# Shaping a minibinder against a Chloroflexota AAA family ATPase

The starting design was a 63-residue minibinder with three helices, set against an AAA family ATPase from a Chloroflexota bacterium. None of these binders was made or tested, so all structures and binding effects are predictions.

Target: MPTIIVTGPVGVGKTTVAAEMGYLLVAKKQPVATVDFDQLTACYPRPTDDDRWGTKLGLMNLAALWKNYQAAGARRLIVARVIESRFELGGFRDAIPGADILLVRLRAVPATLQQRVRHRGQGVGMDWHLNRAVELAAEMDAHPVEDMLVETEGREPTTIAEDILQRAGWLNLREPRLSG

Starting binder: MKRKLTPEELADILADYIFDDSSVKDPDDIADAVDEVVELVISTGNDEVANLVQYYVQQSFRR

Folding the sequences together gives this model.
């Protein structure tokens, strides 16, 4: 099952780019499902056992949703999620049998990350989250785990989404209508 | 007379206190501090406040 995980630090635009990728595929009549993984973990209060961050619940929900999306005709999956280690991909492979995962990391400069975090709000702990977004970005740069790195600075989400899909081979390249 | 804090106001203060603690550096430190604060608050009979602290902090980690 062709699967793209759009990753990167908090504030980089993962969910927006994933949504634009879905829109582009729909426009080309390629059946796709898109998932913001945070929405699959939004069950509160979280357990205080080994699922403190809701990841285990989120993966159970993803497995159930994918069965339904596949039955509805989806043949490709796009997931927005912070991924810091390739070990984390095991849970996604279990949730999506036969997944062929391409891990795409979006990158932006620290000031852009902080602007976006500030703009969308985090509720409590804003200053902590602003600093953490920069720290996470630096950690991802120091320990890259992605298959594909995409610079986002100064680019529209649609352009970024098209670039990703083209490089992933998900767009049809056999239509040379561009000879004009 | 003094006005009592609403559960929401008290939970907001406690949640910001957790994030302002200079010893908390990563998300696991924050989660540990939440567990300690929640346990303490529950021991005083303020389950509503404890639930709100947990909710406010956990929800802030949307990415």
């Amino acid at each position: 099952m062709p699967t793209i995980i759009v990753t990167g630090p908090v504030g980089v635009g993962k969910t927006t780019v994933a949504a634009e990728m879905g829109y582009l595929l729909v426009a080309k009549k390629q059946p796709v499902a898109t998932v913001d993984f945070d929405q699959l973990t939004a069950c509160y209060p979280r357990p205080t056992d080994d699922d403190r961050w809701g990841t285990k619940l989120g993966l159970m929900n993803l497995a159930a949703l994918w069965k339904n999306y596949q039955a509805a005709g989806a043949r490709r999956l796009i997931v927005a999620r912070v991924i810091e280690s390739r070990f984390e991909l095991g849970g996604f492979r279990d949730a999506i049998p036969g997944a062929d995962i391409l891990l795409v990391r979006l990158r932006a400069v620290p000031a852009t990350l902080q602007q976006r975090v500030r703009h969308r709000g985090q509720g409590v702990g804003m200053d902590w989250h602003l600093n953490r977004a920069v720290e996470l970005a630096a950690e991802m740069d120091a320990h890259p785990v992605e298959d594909m790195l995409v610079e986002t600075e100064g680019r529209e989400p649609t352009t970024i989404a098209e670039d990703i899909l083209q490089r992933a081979g998900w767009l049809n390249l056999r239509e040379p209508r561009l000879s004009g | 007379m003094k006005r009592k804090l609403t559960p929401e106001e008290l939970a907001d203060i406690l949640a910001d206190y957790i994030f302002d603690d200079s010893s908390v550096k990563d998300p696991d430190d924050i989660a540990d501090a939440v567990d300690e604060v929640v346990e303490l608050v529950i021991s005083t009979g303020n389950d509503e406040v404890a639930n709100l602290v947990q909710y406010y902090v956990q929800q802030s980690f949307r990415r």

The binder's first helix lay against the target's V124, G125, W128 and H129. Its second helix faced the target's R52 and W53, and its third met the target's Y44 and R46. A short tail reached toward the target's D38, V82 and R120. Each round applied a pair of changes to the best design so far and was compared with that design.

## The tail and the first two helices

Round 1 combined V24I, in the loop after helix 1, with R63L, at the tip of the tail, and was predicted to bind worse. I24 gained a backbone hydrogen bond to the target's W128. However, R63 had packed on the target's V10 and V82 and bonded through its backbone to D38, whereas leucine only grazed V10 and R120. A loosened tail may have outweighed the gain.

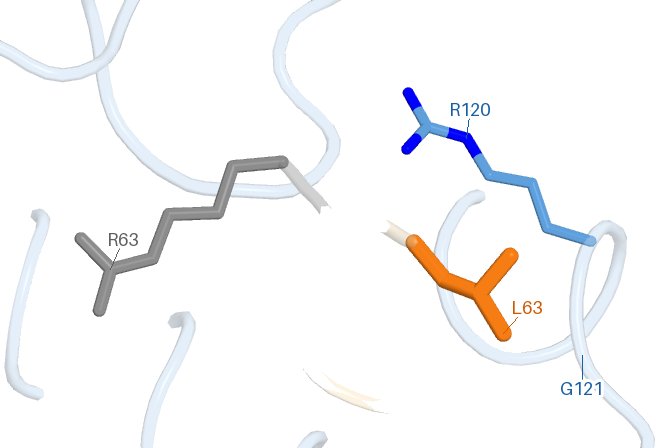
R63L near the target's R120 and G121, with the old binder laid onto the new pose (old side chain gray, new one orange, target residues blue). The close-ups each come from a single predicted structure, whose polar contacts are dashed; the text follows the consensus of the predictions, so the two can differ.

Round 2 brought D16E in helix 1 and A31L in helix 2, and predicted affinity was higher. The longer E16 kept the hydrogen bond to the backbone of the target's G125 and added packing on V124. Leucine, like alanine, rested on the target's R52 and W53, but offered more nonpolar surface. Either could have helped, and both were carried forward.

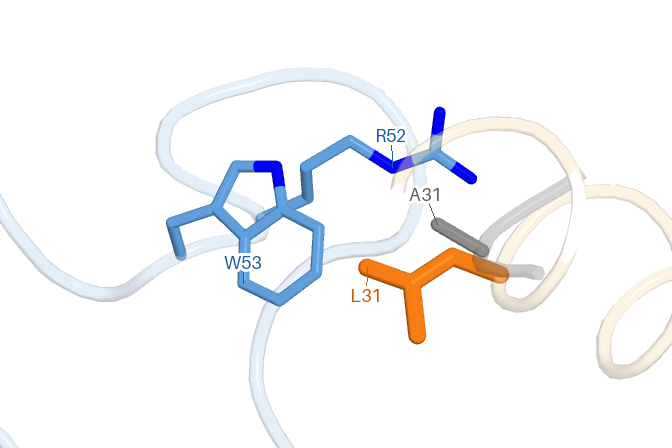
A31L beside the target's R52 and W53.

With D28F and L31D, both in helix 2, round 3 was predicted to bind far worse. D28 had formed a salt bridge with the target's R52 and a hydrogen bond with W53, and L31 had packed on both. The variant could not be placed reliably. Phenylalanine cannot make those polar bonds, and aspartate is a poor substitute for a nonpolar surface.

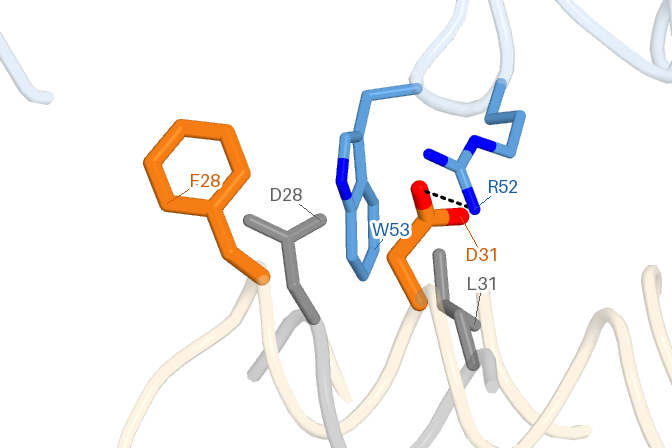
L31D and D28F with the target's R52 and W53.

In round 4, F19I in helix 1 and Q58A in helix 3 left predicted affinity far lower. The F19 ring had covered the target's V124, G125, W128 and H129, while Q58 had packed on the target's Y44 and R46 and bonded to the R46 backbone. No dependable pose emerged, perhaps because the smaller side chains left gaps at separate patches.

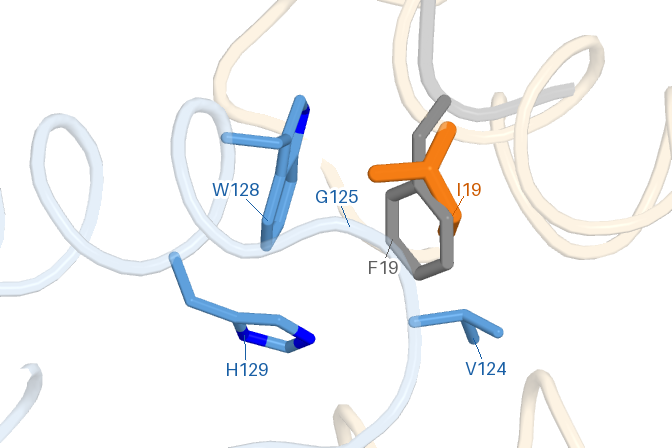
F19I near the target's V124, G125, W128 and H129, with the variant laid onto the earlier design's pose.

Round 5 paired Y17Q in helix 1 with R63Q in the tail and was predicted to bind better. Position 17 had no lasting target contact in either form. R63 had by now formed a salt bridge with the target's E84, but also sat near the like-charged R81. Glutamine gave up the bridge and hydrogen-bonded to R81, preserving the packing on V82 and backbone bonds to K14 and D38. Relief of repulsion was a plausible cause, though untested alone. Both changes were kept.

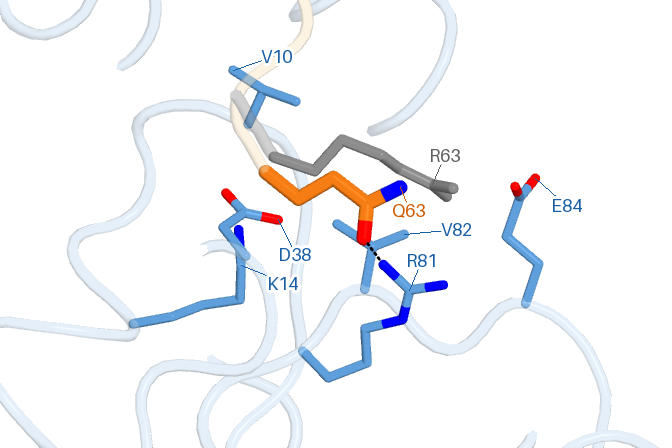
R63Q among the target's V10, K14, D38, R81, V82 and E84.

## Around the target's tryptophans

E16Y in helix 1 and D28Y in helix 2 lowered predicted affinity in round 6. Y28 still packed on and hydrogen-bonded to the target's W53, though it lacked a charge to complement R52. Y16 lost the glutamate's hold on the target's V124 and G125, suggesting that a bulky ring fitted poorly there.

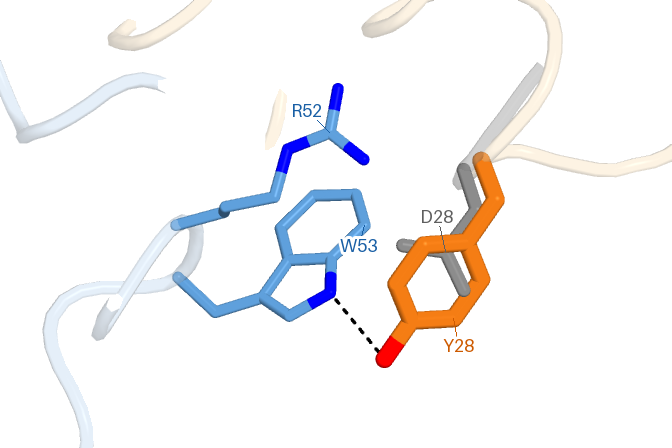
D28Y next to the target's R52 and W53.

Round 7 placed P27D and L31F in helix 2, and the variant was predicted to bind worse. Proline had packed on the target's W53, W128 and R132. Aspartate formed a salt bridge with R132 but no longer packed on W128. F31 stayed on the target's R52 and W53 without the backbone bond L31 had made to R52. The new charge pair apparently did not repay these losses.

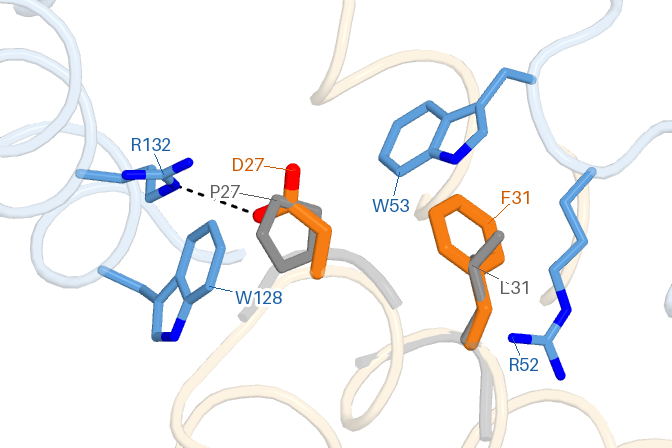
P27D and L31F with the target's R52, W53, W128 and R132.

For round 8, K25G in the loop after helix 1 and R62K in the tail raised predicted affinity. Position 25 still only brushed the target, and position 62 kept its backbone bond to the target's R120. Nearby, the binder's S23 took over from V24 in bonding to the target's W128, and V24 packed on W128 and N131. Glycine's flexibility may have let the loop settle, although R62K could also have contributed. Both were carried forward.

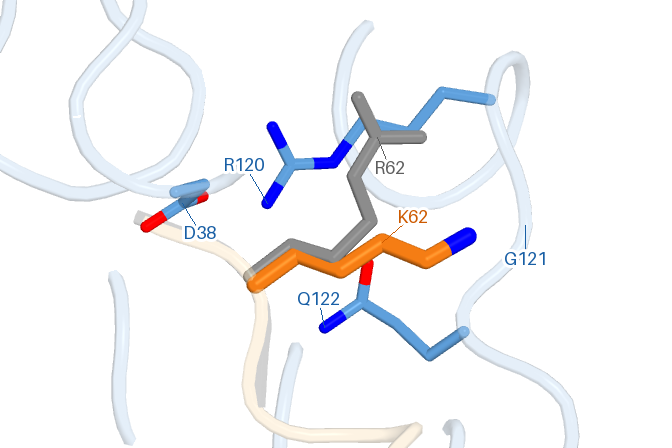
R62K near the target's D38, R120, G121 and Q122.

## Helix 3 and the neighbouring loops

Round 9, with D12R in helix 1 and Q58F in helix 3, was predicted to bind worse. Position 12 remained at the fringe of the interface. F58 kept the packing on the target's Y44 and R46 and reached W53, but could not hydrogen-bond to the R46 backbone. Despite some new helix 3 contacts, the binder's D28 lost its salt bridge to the target's R52, and V24 lost packing on W128 and R132.

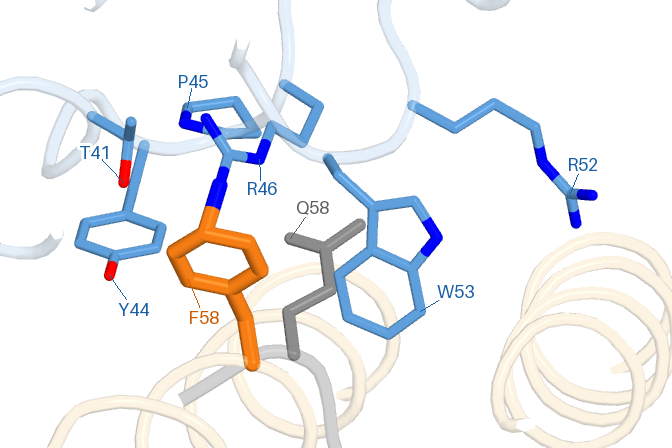
Q58F among the target's T41, Y44, P45, R46, R52 and W53.

Round 10 joined Q58F to the loop change S23I, and predicted affinity fell. I23 lost serine's backbone bond to the target's W128. F58 again reached the target's W53, and the bridge from the binder's D28 to R52 again disappeared, hinting that the ring disturbed this shared patch.

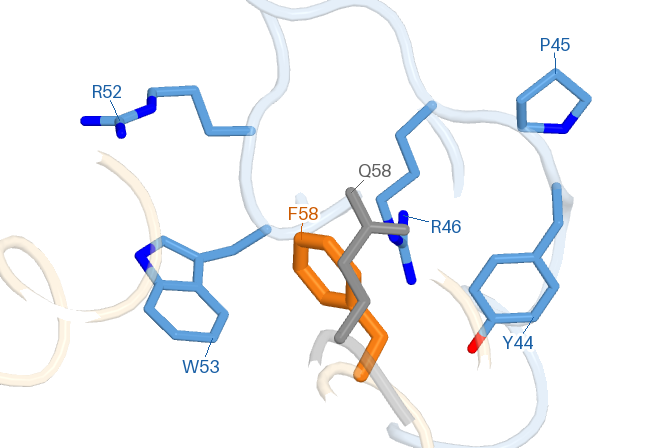
Q58F beside the target's Y44, P45, R46, R52 and W53.

P27E in helix 2 and Q58D in helix 3 made up round 11, which was predicted to bind far worse. E27 retained proline's packing partners and added a salt bridge to the target's R132. D58 traded packing and a backbone bond at the target's R46 for a salt bridge. The binder's V24 slipped off the target's W128 and N131, but the contacts did not fully explain so large a drop.

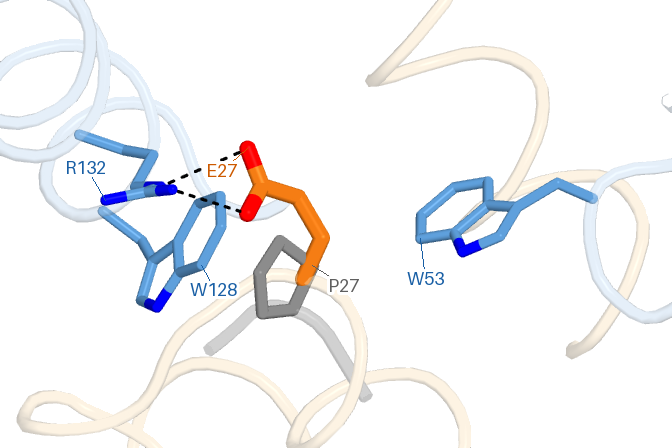
P27E with the target's W53, W128 and R132.

Predicted affinity was lower in round 12, after D20N in helix 1 and Q63G in the tail. Neither residue at position 20 held a steady target contact. G63 preserved the backbone bonds to the target's K14 and D38 but lost the R81 hydrogen bond and V82 packing, suggesting that the glutamine side chain itself was useful.

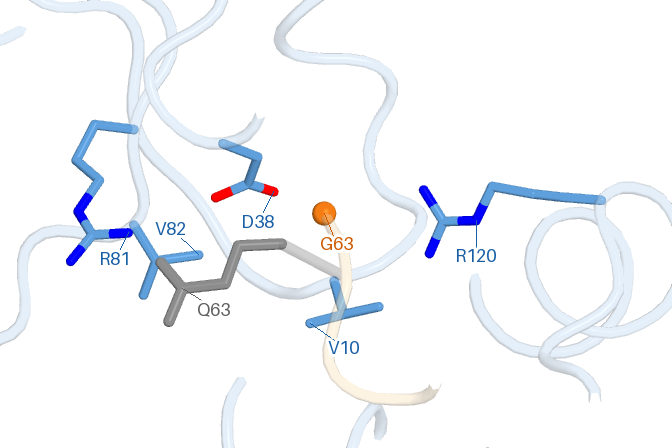
Q63G near the target's V10, D38, R81, V82 and R120.

## The helix faces and the tail

Round 13 introduced D28Q and D35L in helix 2 and was predicted to bind far worse. Both aspartates had formed salt bridges with the target's R52. With neutral residues in their place, the binder's position became uncertain, consistent with this arginine needing acidic partners.

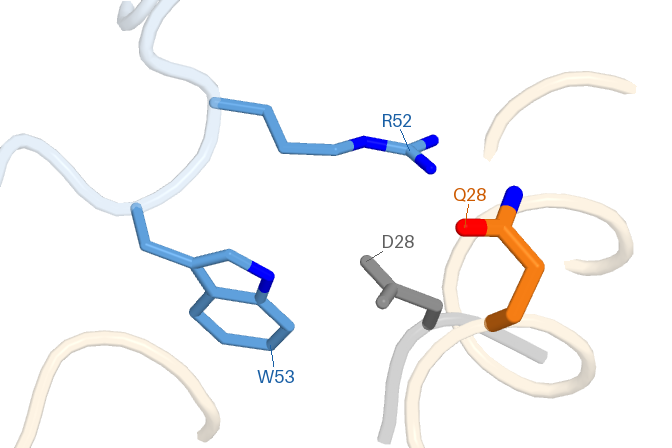
D28Q near the target's R52 and W53, with the variant laid onto the earlier design's pose.

In round 14, E16N in helix 1 and Y55M in helix 3 left predicted affinity about the same. N16 reproduced glutamate's contacts with the target's V124 and G125, and M55 replaced tyrosine against the target's Y44. The binder's Q58 lost its bond to the target's R46 backbone, so that bond alone seemed dispensable. Neither change was kept.

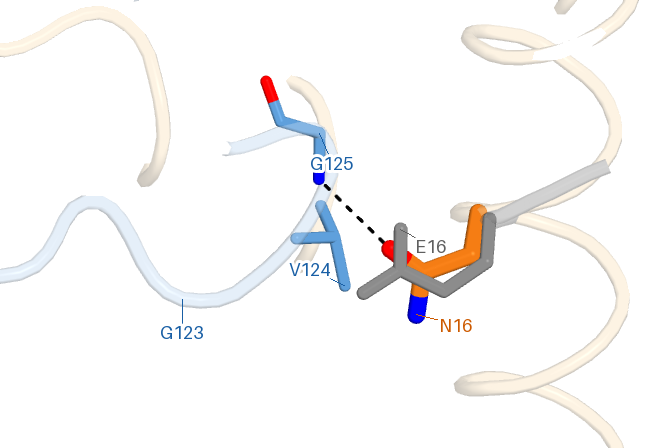
E16N beside the target's G123, V124 and G125.

Round 15 tried L31H in helix 2 with Q63L in the tail, and predicted affinity was far lower. H31 still lay on the target's R52 and W53, though with a more polar surface. L63 left the target's K14, D38, R81 and V82 for R120 and Q122, and the binder's S60 lost backbone bonds to Q122 and H129. As in round 1, leucine appeared unable to hold the tail in place.

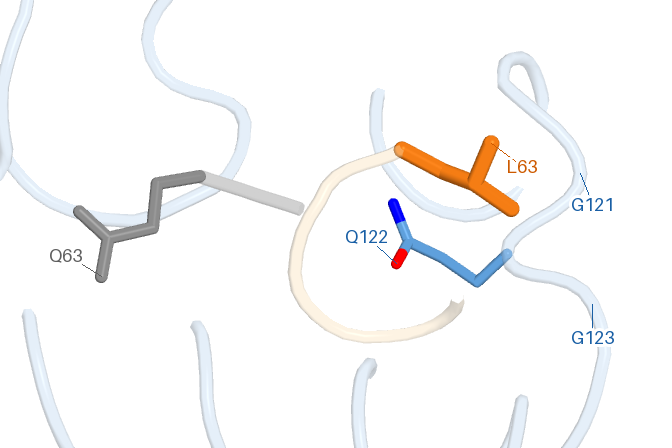
Q63L near the target's G121, Q122 and G123, with the old binder laid onto the new pose.

Q58F in helix 3 returned in round 16 with K62Q in the tail, and the design was predicted to bind worse. Q62 exchanged the backbone bond to the target's R120 for contacts with D38 and T41. F58 once more reached the target's W53 as the binder's D28 lost its bridge to R52. This recurrence with different partners pointed to the phenylalanine as a liability.

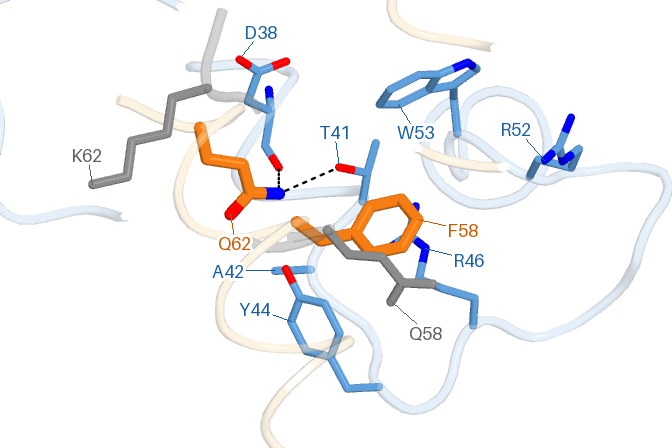
K62Q and Q58F among the target's D38, T41, A42, Y44, R46, R52 and W53.

Round 17 made F19R in helix 1 and L31K in helix 2, and was predicted to bind far worse. F19 had packed around the target's W128 and H129, and L31 on R52 and W53. No trustworthy pose was found. Both changes put positive charge into packing sites, and the lysine may also have been repelled by R52.

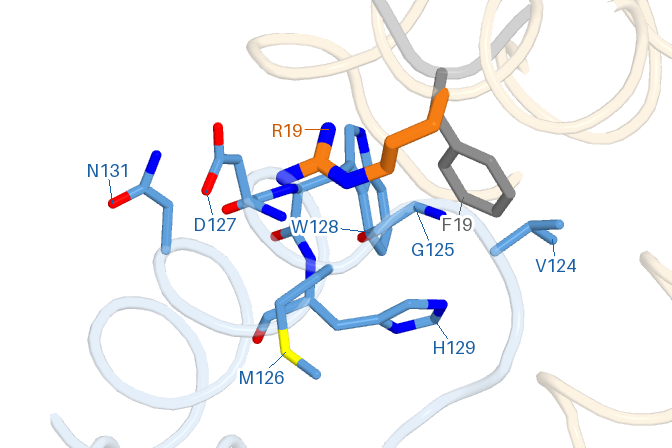
F19R near the target's V124 through H129 and N131, with the variant laid onto the earlier design's pose.

## What the target asks of a binder

The best design overall came from round 8 and carried D16E, Y17Q, K25G, A31L, R62K and R63Q. It had a confidently modelled interface and was predicted to bind far better than the start.

Final binder: MKRKLTPEELADILAEQIFDDSSVGDPDDILDAVDEVVELVISTGNDEVANLVQYYVQQSFKQ

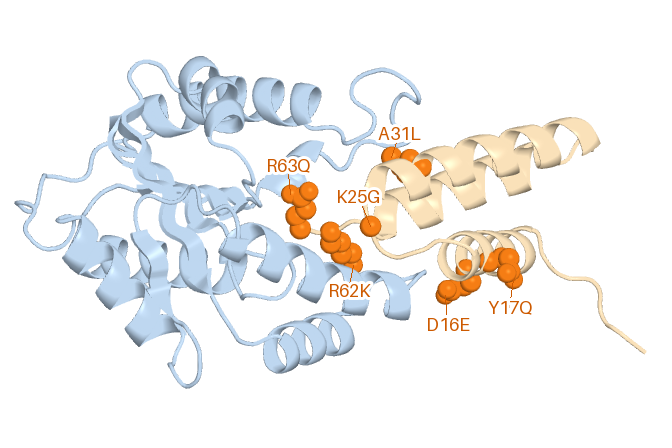
The whole final complex, with the target pale blue, the binder pale orange and side chains that differ from the start as orange spheres.

Because changes came in pairs, individual preferences remained inferences. The predictions favored a nonpolar core against the target's W53, W128 and H129, with phenylalanine at binder position 19, proline at 27 and leucine at 31, supported by the untested I30 and F61. They also favored acidic residues at binder positions 28, 32 and 35 around the target's R52.

At the edges, the predictions favored glutamine at binder positions 58 and 63, where packing and hydrogen bonding could be combined, and a flexible glycine at 25 alongside lysine at 62. Position 16 accepted glutamate or asparagine against the target's V124 and G125, and position 55 accepted tyrosine or methionine against Y44. The modelled outcomes argued against charges at binder positions 19, 27 and 31, rings at 16 and 58, leucine or glycine at 63, and stripping acids from around the target's R52.